Side-chain changes in a nanobody directed at a DUF488 domain-containing protein

The target is a DUF488 domain-containing protein from Eubacteriales: MKKRIFTGNYEECKIGNLISISGDRGKSVGFTGKSIPQLAPKRKFWEIWHNNIGKIPEEQNNRYYIEEYYKQVLSQIDIEEVLKDEKDPILLCYEKEGQFCHRHVLAEFINLKYGIYVPDISISEDLEIIEHKKPEYIREILQKLMEKEVER

The starting nanobody, numbered sequentially along its chain, is: QVQLVESGGGLVQAGGSLRLACIASGRTFSDYIMAWFRQAPGKEREFVAAINQNHGSTYYGESVKGRFTISRDNAKNTVYLQMNRLKPEDTAVYFCAALRLTLSGGKVRLAVQFWGQGTQVTVSS

Backbone model:
Amino acid sequence: MKKRIFTGNYEECKIGNLISISGDRGKSVGFTGKSIPQLAPKRKFWEIWHNNIGKIPEEQNNRYYIEEYYKQVLSQIDIEEVLKDEKDPILLCYEKEGQFCHRHVLAEFINLKYGIYVPDISISEDLEIIEHKKPEYIREILQKLMEKEVER
Amino acid sequence: QVQLVESGGGLVQAGGSLRLACIASGRTFSDYIMAWFRQAPGKEREFVAAINQNHGSTYYGESVKGRFTISRDNAKNTVYLQMNRLKPEDTAVYFCAALRLTLSGGKVRLAVQFWGQGTQVTVSS
């Protein structure tokens, strides 16, 4: 798979090939573009994660989310097929800079599986690109999950 | 390869209007963010307006917001700039541009892939 792929949030990415990966297709903020809901989190594990925000350590809560998103979504989907006709897609969800989001997990999974760096970005009103750092533990957790799958 | 050809420039009195058009050749016009830039003599090229590929969302430089309107017609491979309430400060060569997000040397840029040749707009007092 040889593609340029980006992630961002609805508020900070208003230009480009914008594609929702939220379950509600971005309707809460009035997004009307394309969507790939197959890349959205599943309701049950999202609700558990959401209810734990502020109640357990953030990284522990996010580990649960990463494991479930991998098992229930990422391992079940042919991402190359889903994105085959999209040019320079920016995959969008709600969470702003500094907040954990499934888009970060998806970006690291694509990098590990296909060797493609997937920047998380915002685009200013001046059309300047700002790239955001992802938590490094996301990649570590995913790498272990993917290695266990192959060892069989 | 995409070629961009601008038209609609000319001489207009202050307070007047002009409509620029940019016709693209090539099969992938709809894949690009389309934009207008301008360059006055002795100055650097300045962002004027941009429009998304498939959303129709638009962006404007502060100096033209409320006066200029960008639009596109993908069926005709054409992008337009409607310029109203023109001022002498709007005098410049106007360039059409096709933009994409690029990743080069680990850095993300919104980069111009193709430039038009430009069309002159002159606004007299």
């Amino acid at each position: 798979m040889k593609k340029r792929i980006f992630t961002g949030n609805y508020e900070e990415c208003k230009i480009g090939n914008l594609i929702s990966i939220s379950g509600d297709r971005g309707k809460s903020v009035g997004f009307t573009g394309k969507s790939i809901p197959q890349l959205a989190p599943k309701r049950k594990f999202w609700e558990i994660w959401h209810n734990n925000i502020g109640k357990i350590p953030e990284e522990q809560n996010n580990r649960y989310y990463i494991e479930e998103y991998y098992k229930q979504v990422l391992s079940q989907i042919d991402i190359e097929e889903v994105l085959k006709d999209e040019k320079d897609p920016i995959l969008l969800c709600y969470e702003k800079e500094g907040q954990f989001c499934h888009r970060h997990v998806l970006a690291e999974f694509i990098n590990l599986k296909y060797g493609i760096y997937v920047p998380d970005i915002s685009i200013s009103e001046d059309l300047e690109i700002i790239e955001h750092k992802k938590p490094e533990y996301i990649r570590e957790i995913l790498q272990k999950l993917m290695e266990k799958e192959v060892e069989r | 390869q995409v070629q961009l050809v601008e038209s609609g420039g000319g001489l207009v009195q202050a307070g007047g209007s002009l409509r620029l058009a940019c016709i693209a050749s090539g099969r992938t016009f709809s894949d690009y963010i389309m934009a207008w830039f301008r360059q006055a003599p002795g100055k650097e090229r300045e962002f004027v307006a941009a429009i998304n590929q498939n959303h129709g969302s638009t962006y404007y430089g502060e100096s033209v917001k409320g006066r200029f309107t960008i639009s596109r017609d993908n069926a005709k491979n054409t992008v337009y700039l409607q310029m109203n309430r023109l001022k002498p400060e709007d005098t410049a060569v106007y360039f059409c541009a096709a933009l994409r997000l690029t990743l080069s040397g680990g850095k993300v840029r919104l980069a111009v892939q193709f430039w038009g040749q430009g069309t002159q707009v002159t606004v007299s007092s």

Every structure and every effect on binding described here comes from computation rather than measurement.

The first candidate is N52M+N54T+V108D. In CDR2, Asn52 hydrogen-bonds to the backbone of target Lys14 and Gly16, and Asn54 to target Asn17. In CDR3, Val108 rests against target Phe6, Pro119, Ile121 and Ile129. By the model, the candidate is far less likely to bind, so the starting design remains the current lead. No reliable pose emerges. A carboxylate on a hydrophobic patch is a plausible cause, although the CDR2 changes may contribute.

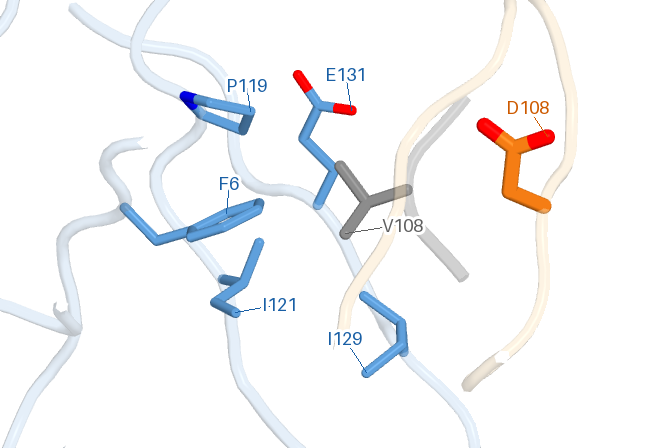
V108D laid onto the earlier pose, with the old side chain gray, the new one orange, and target residues including Phe6, Pro119 and Ile129 blue. Here and below, any dashes link polar atoms that lie close in one sampled model; the text counts only contacts that most of the models share.

N54A+T102S+L103I+V108I revisits Asn54 and Val108, and also alters Thr102, which grazes target Arg4, and Leu103, which lies against target Tyr117 and Pro119. Predicted binding becomes less likely. Ala54 has no stable partner, Ile103 only brushes target Arg4, and Ile108 trades target Ile121 for Glu131. Binder Tyr59 also loses packing, so a generally looser fit may outweigh new polar contacts elsewhere.

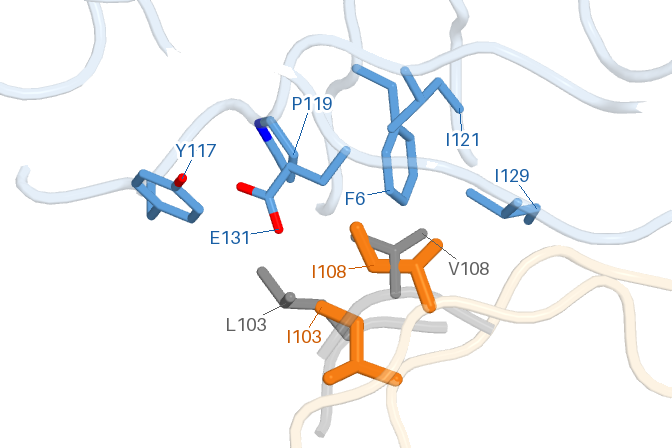
V108I and L103I beside target Phe6, Tyr117, Pro119 and Ile121.

L101I+L110F replaces two CDR3 leucines. Leu101 contacts target Phe6, Ile90 and Ile121 while its backbone bonds to target Arg4, and Leu110 touches target Leu127 and Ile129. The model finds this candidate about as likely to bind, and it is not kept. Ile101 retains the backbone bond, and Phe110 additionally reaches target Ile15 and Ile123. This nonpolar surface seems to tolerate some variation in shape.

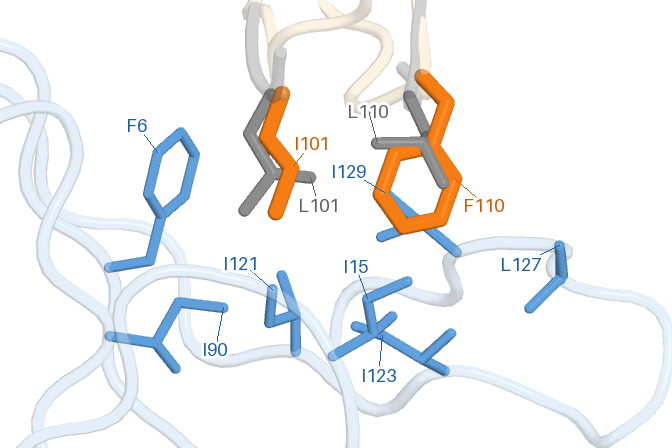
L101I and L110F with target Phe6, Ile90, Ile123 and Leu127.

R100N+L101A shortens Leu101 and removes Arg100, which forms a salt bridge with target Asp88 but lies near the like-charged target Arg4. The result is less likely to bind, by the model. The pose shifts, Asn100 finds no lasting contact, and Ala101 only skims target Gly16 and Asp88. Losing the salt bridge, the leucine's packing or both could be responsible.

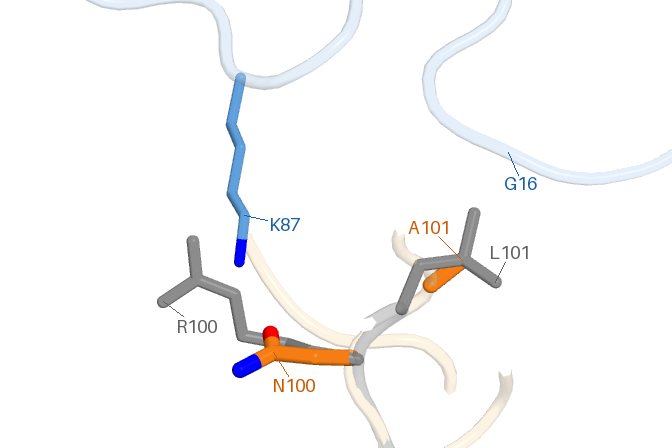
L101A and R100N near target Gly16 and Lys87, with the old binder laid onto the new pose.

N54D+V108P alters the asparagine bonded to target Asn17 and the valine on the patch around target Phe6. The model rates it more likely to bind, and it becomes the current lead. Asp54 makes no persistent contact, whereas Pro108 keeps the valine's partners and adds target Glu131. Binder Leu103 exchanges target Tyr117 for Phe6. Proline may stiffen the loop while preserving nonpolar contact, though neither change is tested alone.

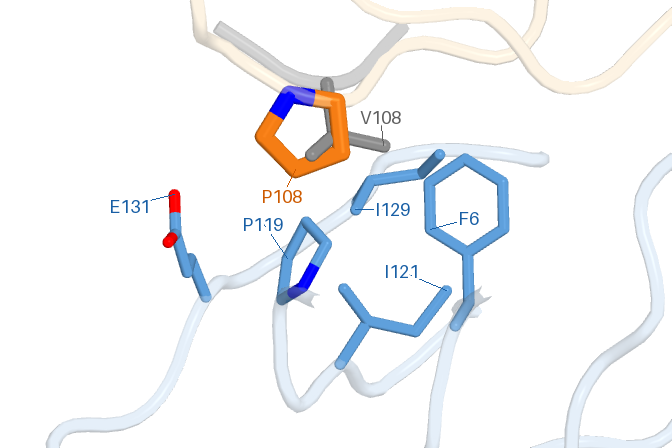
V108P among target Phe6, Pro119, Ile121, Ile129 and Glu131.

I33D+R100Q+L101R+G106V changes the salt-bridging Arg100 and the well-packed Leu101, along with Ile33, which touches target Ile15, and Gly106, which grazes target Tyr117. Binding is predicted to be far less likely. The model cannot place this nanobody with confidence, perhaps because two hydrophobic contact residues now carry charges that are costly to remove from water.

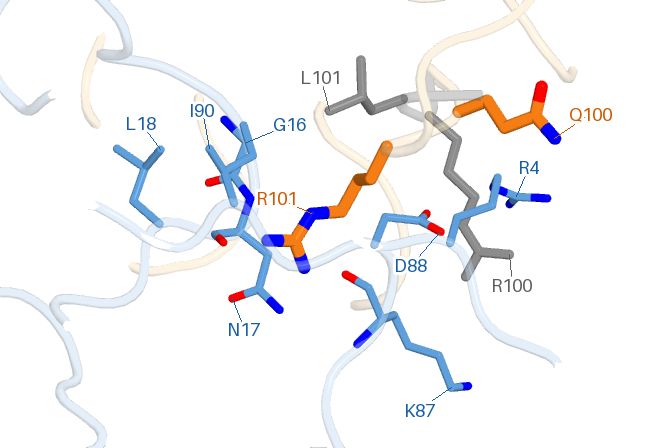
L101R and R100Q laid onto the earlier pose, near target Arg4, Lys87, Asp88 and Ile90.

In Y59M+L99Q, the outgoing Tyr59 lies against target Lys14 and Ile15 and bonds to their backbone, while Leu99 just reaches target Leu127. The modelled likelihood of binding is essentially unchanged, and the current lead stays. Met59 contacts target Lys14, Ile15, Glu125 and Leu127, so broader packing may compensate for the missing hydrogen bonds.

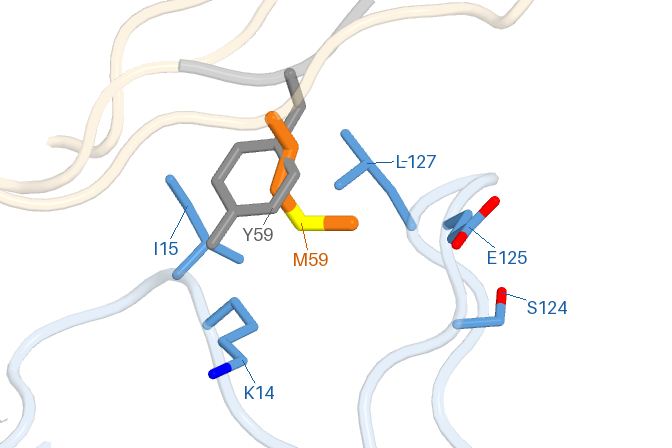
Y59M beside target Lys14, Ile15, Glu125 and Leu127.

R100H+L101T+G106L+P108E replaces the arginine paired with target Asp88, the glycine near target Tyr117, and Leu101 and Pro108, which both touch target Phe6 and Ile129. The model judges it much less likely to bind and gives no dependable pose. Polar and charged groups facing the hydrophobic patch are again a likely liability.

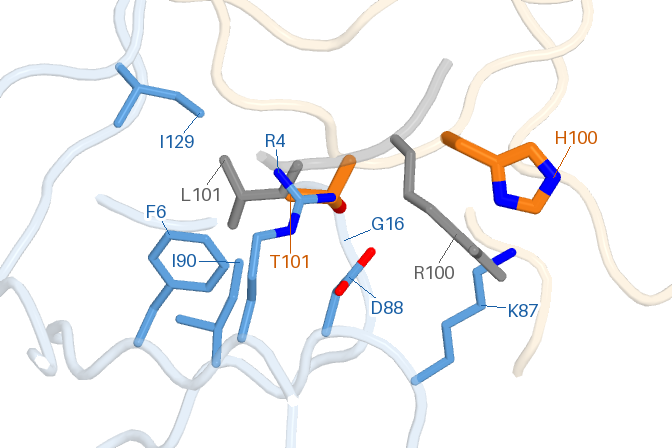
L101T and R100H with target Arg4, Phe6, Asp88 and Ile90.

N52A+Q53N+S57G+R109V mostly concerns CDR2. Asn52 touches target Ile15 and bonds to the backbone of target Gly16, which Gln53 also contacts. Ser57 and Arg109 lightly touch target Lys14 and Ile129, respectively. This candidate is more likely to bind, by the model, and all four changes are carried forward. Ala52 sits against target Gly16, while the other new residues contact little. However, binder Gly56 and Tyr59 gain hydrogen bonds to the backbone of target Gly16 and Ile123, respectively. Smaller side chains may let CDR2 settle closer.

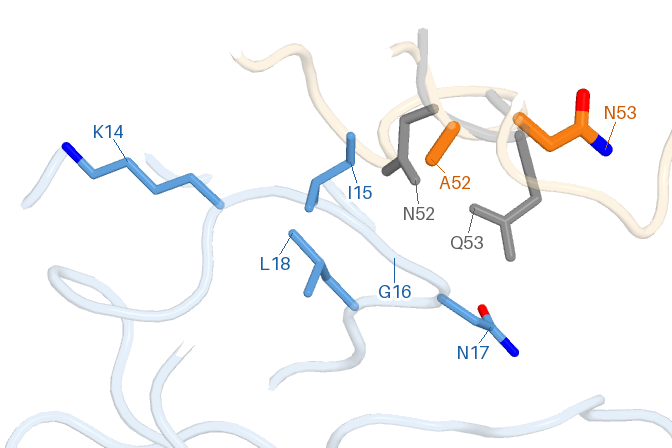
N52A and Q53N along target Lys14 to Leu18.

L101E+L110I returns to the leucines that cover target Phe6, Ile90, Ile121, Leu127 and Ile129. The predicted chance of binding falls sharply. Ile110 keeps its predecessor's contacts, but Glu101 lies among target Phe6, Ile90, Ile123 and Ile129 and lacks the backbone bond to target Arg4. An unpaired charge in these nonpolar surroundings is the probable cost.

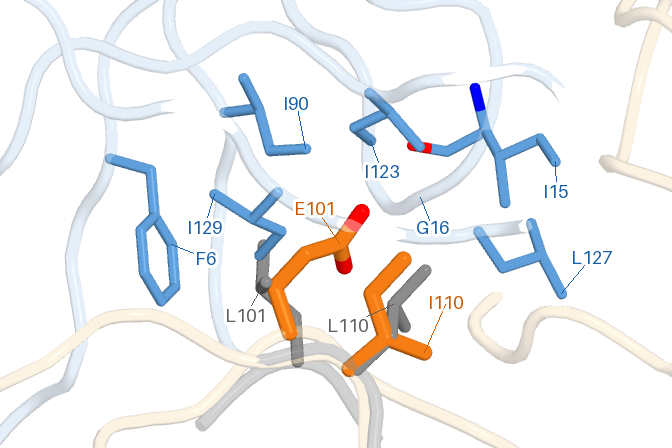
L101E and L110I with target Phe6, Ile90, Ile123 and Ile129.

L103F+L110V+A111E changes Leu103, by now only loosely touching target Arg4, Phe6 and Pro119, together with Leu110 on target Leu127 and Ile129, and Ala111, which has no stable partner. The model finds binding more likely, making this the current lead. Phe103 packs against target Arg4, Phe6, Tyr117 and Pro119, Val110 retains only target Ile129, and Glu111 stays unengaged. The backbone bond to target Gly16 passes from binder Gly56 to Asn53. The aromatic ring plausibly fills space that leucine leaves open, though its contribution is not isolated.

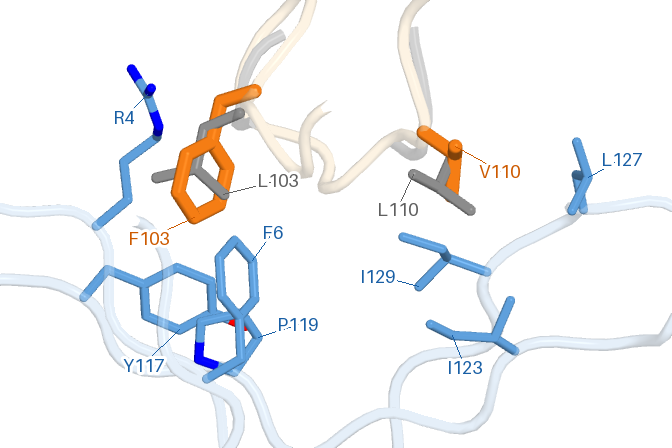
L103F and L110V with target Arg4, Phe6, Tyr117, Pro119 and Ile129.

A50V+I51E+G57M alters Ala50, which rests on target Ile15, Ile51, which grazes it, and Gly57, now bonded backbone to backbone with target Lys14. By the model, this candidate is far less likely to bind. Val50 scarcely meets target Ile15, Glu51 has no steady contact, and Met57 touches target Lys14 without the bond. Binder Asn53 also releases target Gly16 and Asn17, suggesting that added bulk or charge distorts CDR2.

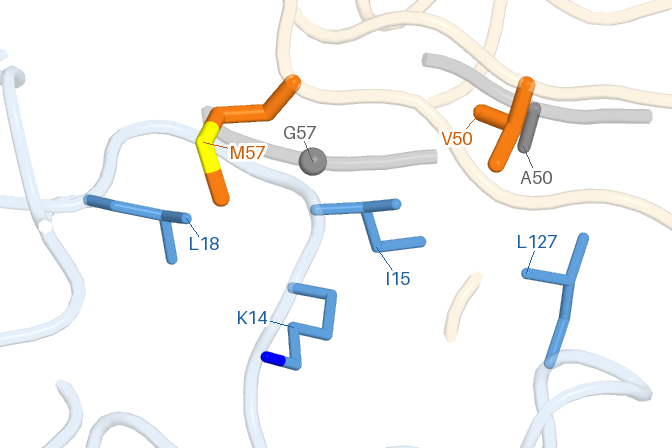
G57M and A50V near target Lys14, Ile15 and Leu18.

G56R+Y59F+R100S+V110Y spans both CDR2 and CDR3. Gly56 skims target Lys14 and Leu18, Tyr59 bonds to the backbone of target Glu12, Lys14 and Ile123, Arg100 pairs with target Asp88, and Val110 touches target Ile129. The prediction is that binding is less likely. Arg56 bonds to target Thr32 and Tyr110 to the backbone of target Ile15, but Phe59 lacks the tyrosine's hydrogen bonds and Ser100 forms no salt bridge. These losses, with that of binder Asn53's bond to target Gly16, may exceed the gains.

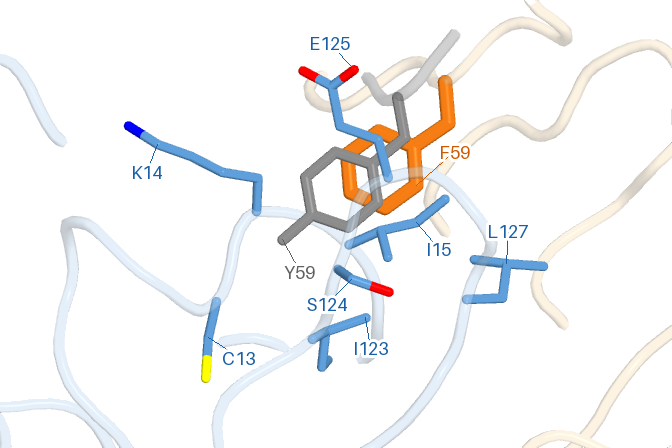
Y59F beside target Lys14, Ile15, Ile123 and Glu125.

L99V+F103Y+P108H+V109E replaces Phe103 and Pro108, both seated on target Phe6 and Pro119, and the peripheral Leu99 and Val109, near target Leu127 and Ile129. Modelled binding becomes far less likely. No trustworthy pose is available to explain this, although three of the changes make CDR3 more polar beside a nonpolar surface.

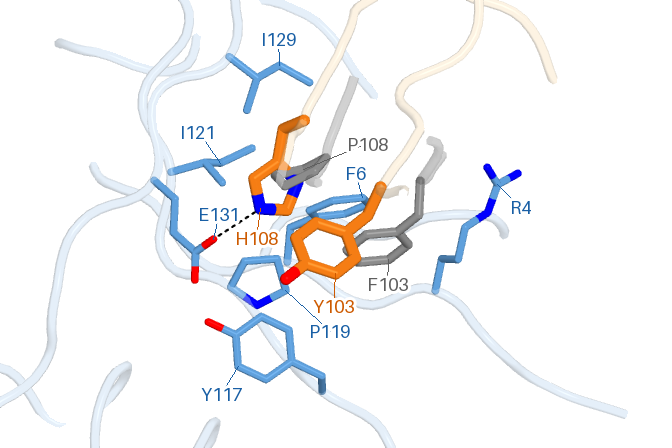
P108H and F103Y with target Phe6, Tyr117, Pro119 and Ile129.

G56W+G57W+V110Y substitutes the two glycines beside target Lys14 and the valine on target Ile129. The model rates it much less likely to bind. Tyr110 again bonds to target Ile15 and contacts target Ile123, Leu127 and Ile129. Trp56 finds no stable partner, Trp57 meets target Lys14 without the backbone bond, and binder Asn53 loses its bond to target Gly16. The large rings probably prevent the close approach of CDR2.

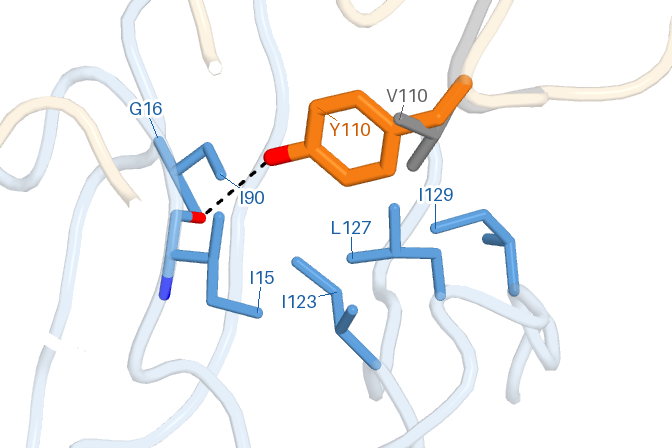
V110Y among target Ile15, Ile123, Leu127 and Ile129.

I33E+A52Q+L101M+V110I changes Ile33 and Ala52, both on target Ile15, Leu101 on target Phe6, Ile90 and Ile123, and Val110 on target Ile129. Binding is far less likely, by the model. Ile110 broadens its packing and Gln52 bonds to the backbone of target Gly16, but binder Asn53 loses its bond there and Met101 lacks the one to target Arg4. Glu33 lies against target Ile15 and Gly16, where its charge may be poorly accommodated.

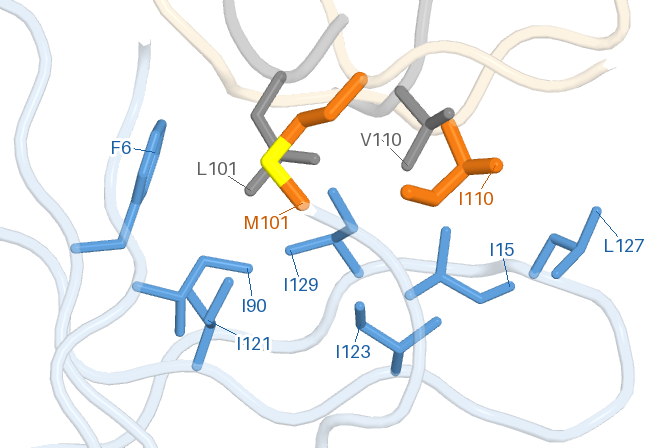
L101M and V110I with target Phe6, Ile90, Ile123 and Ile129.

The best design overall carries N52A+Q53N+N54D+S57G+L103F+V108P+R109V+L110V+A111E. It is predicted to be far more likely to bind than the starting nanobody, and its interface is modelled with confidence.

Its sequence is: QVQLVESGGGLVQAGGSLRLACIASGRTFSDYIMAWFRQAPGKEREFVAAIANDHGGTYYGESVKGRFTISRDNAKNTVYLQMNRLKPEDTAVYFCAALRLTFSGGKPVVEVQFWGQGTQVTVSS

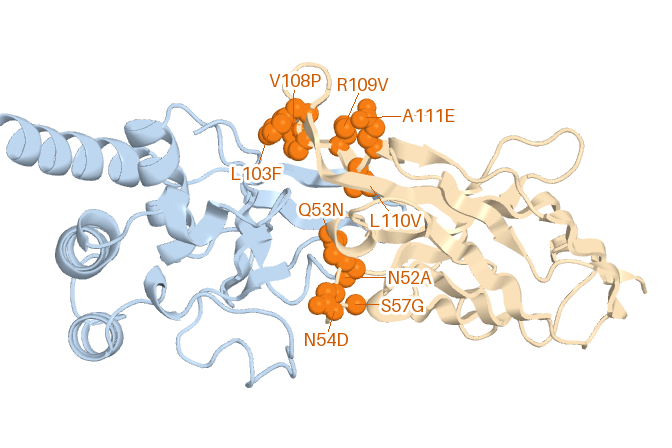
The final complex, with the target pale blue, the binder pale orange, and side chains that differ from the start as orange spheres.

The predictions favor a nonpolar CDR3 face on the target surface formed by Phe6, Ile90, Pro119, Ile123 and Ile129. On the binder, this means leucine or possibly isoleucine at 101, phenylalanine at 103, proline at 108 and a hydrophobic residue at 110, where size seems less critical. At the rim, binder Arg100 pairs with target Asp88, and framework Lys65 with target Glu125. Every candidate lacking Arg100 fares worse, though always with other changes present.

Along target Lys14 to Asn17, the predictions favor a compact CDR2, with alanine at 50 and 52 and glycine at 56 and 57, which appears to let the two backbones hydrogen-bond. Binder Ile33 covers target Ile15, and binder Tyr59 links this segment to the target strand around Ile123, although methionine is tolerated there in an earlier lead. The changes to avoid, as inferred from candidates with several at once, are charges at binder positions 33, 101 and 108, added polarity on the CDR3 contact face, and bulky side chains in the CDR2 turn.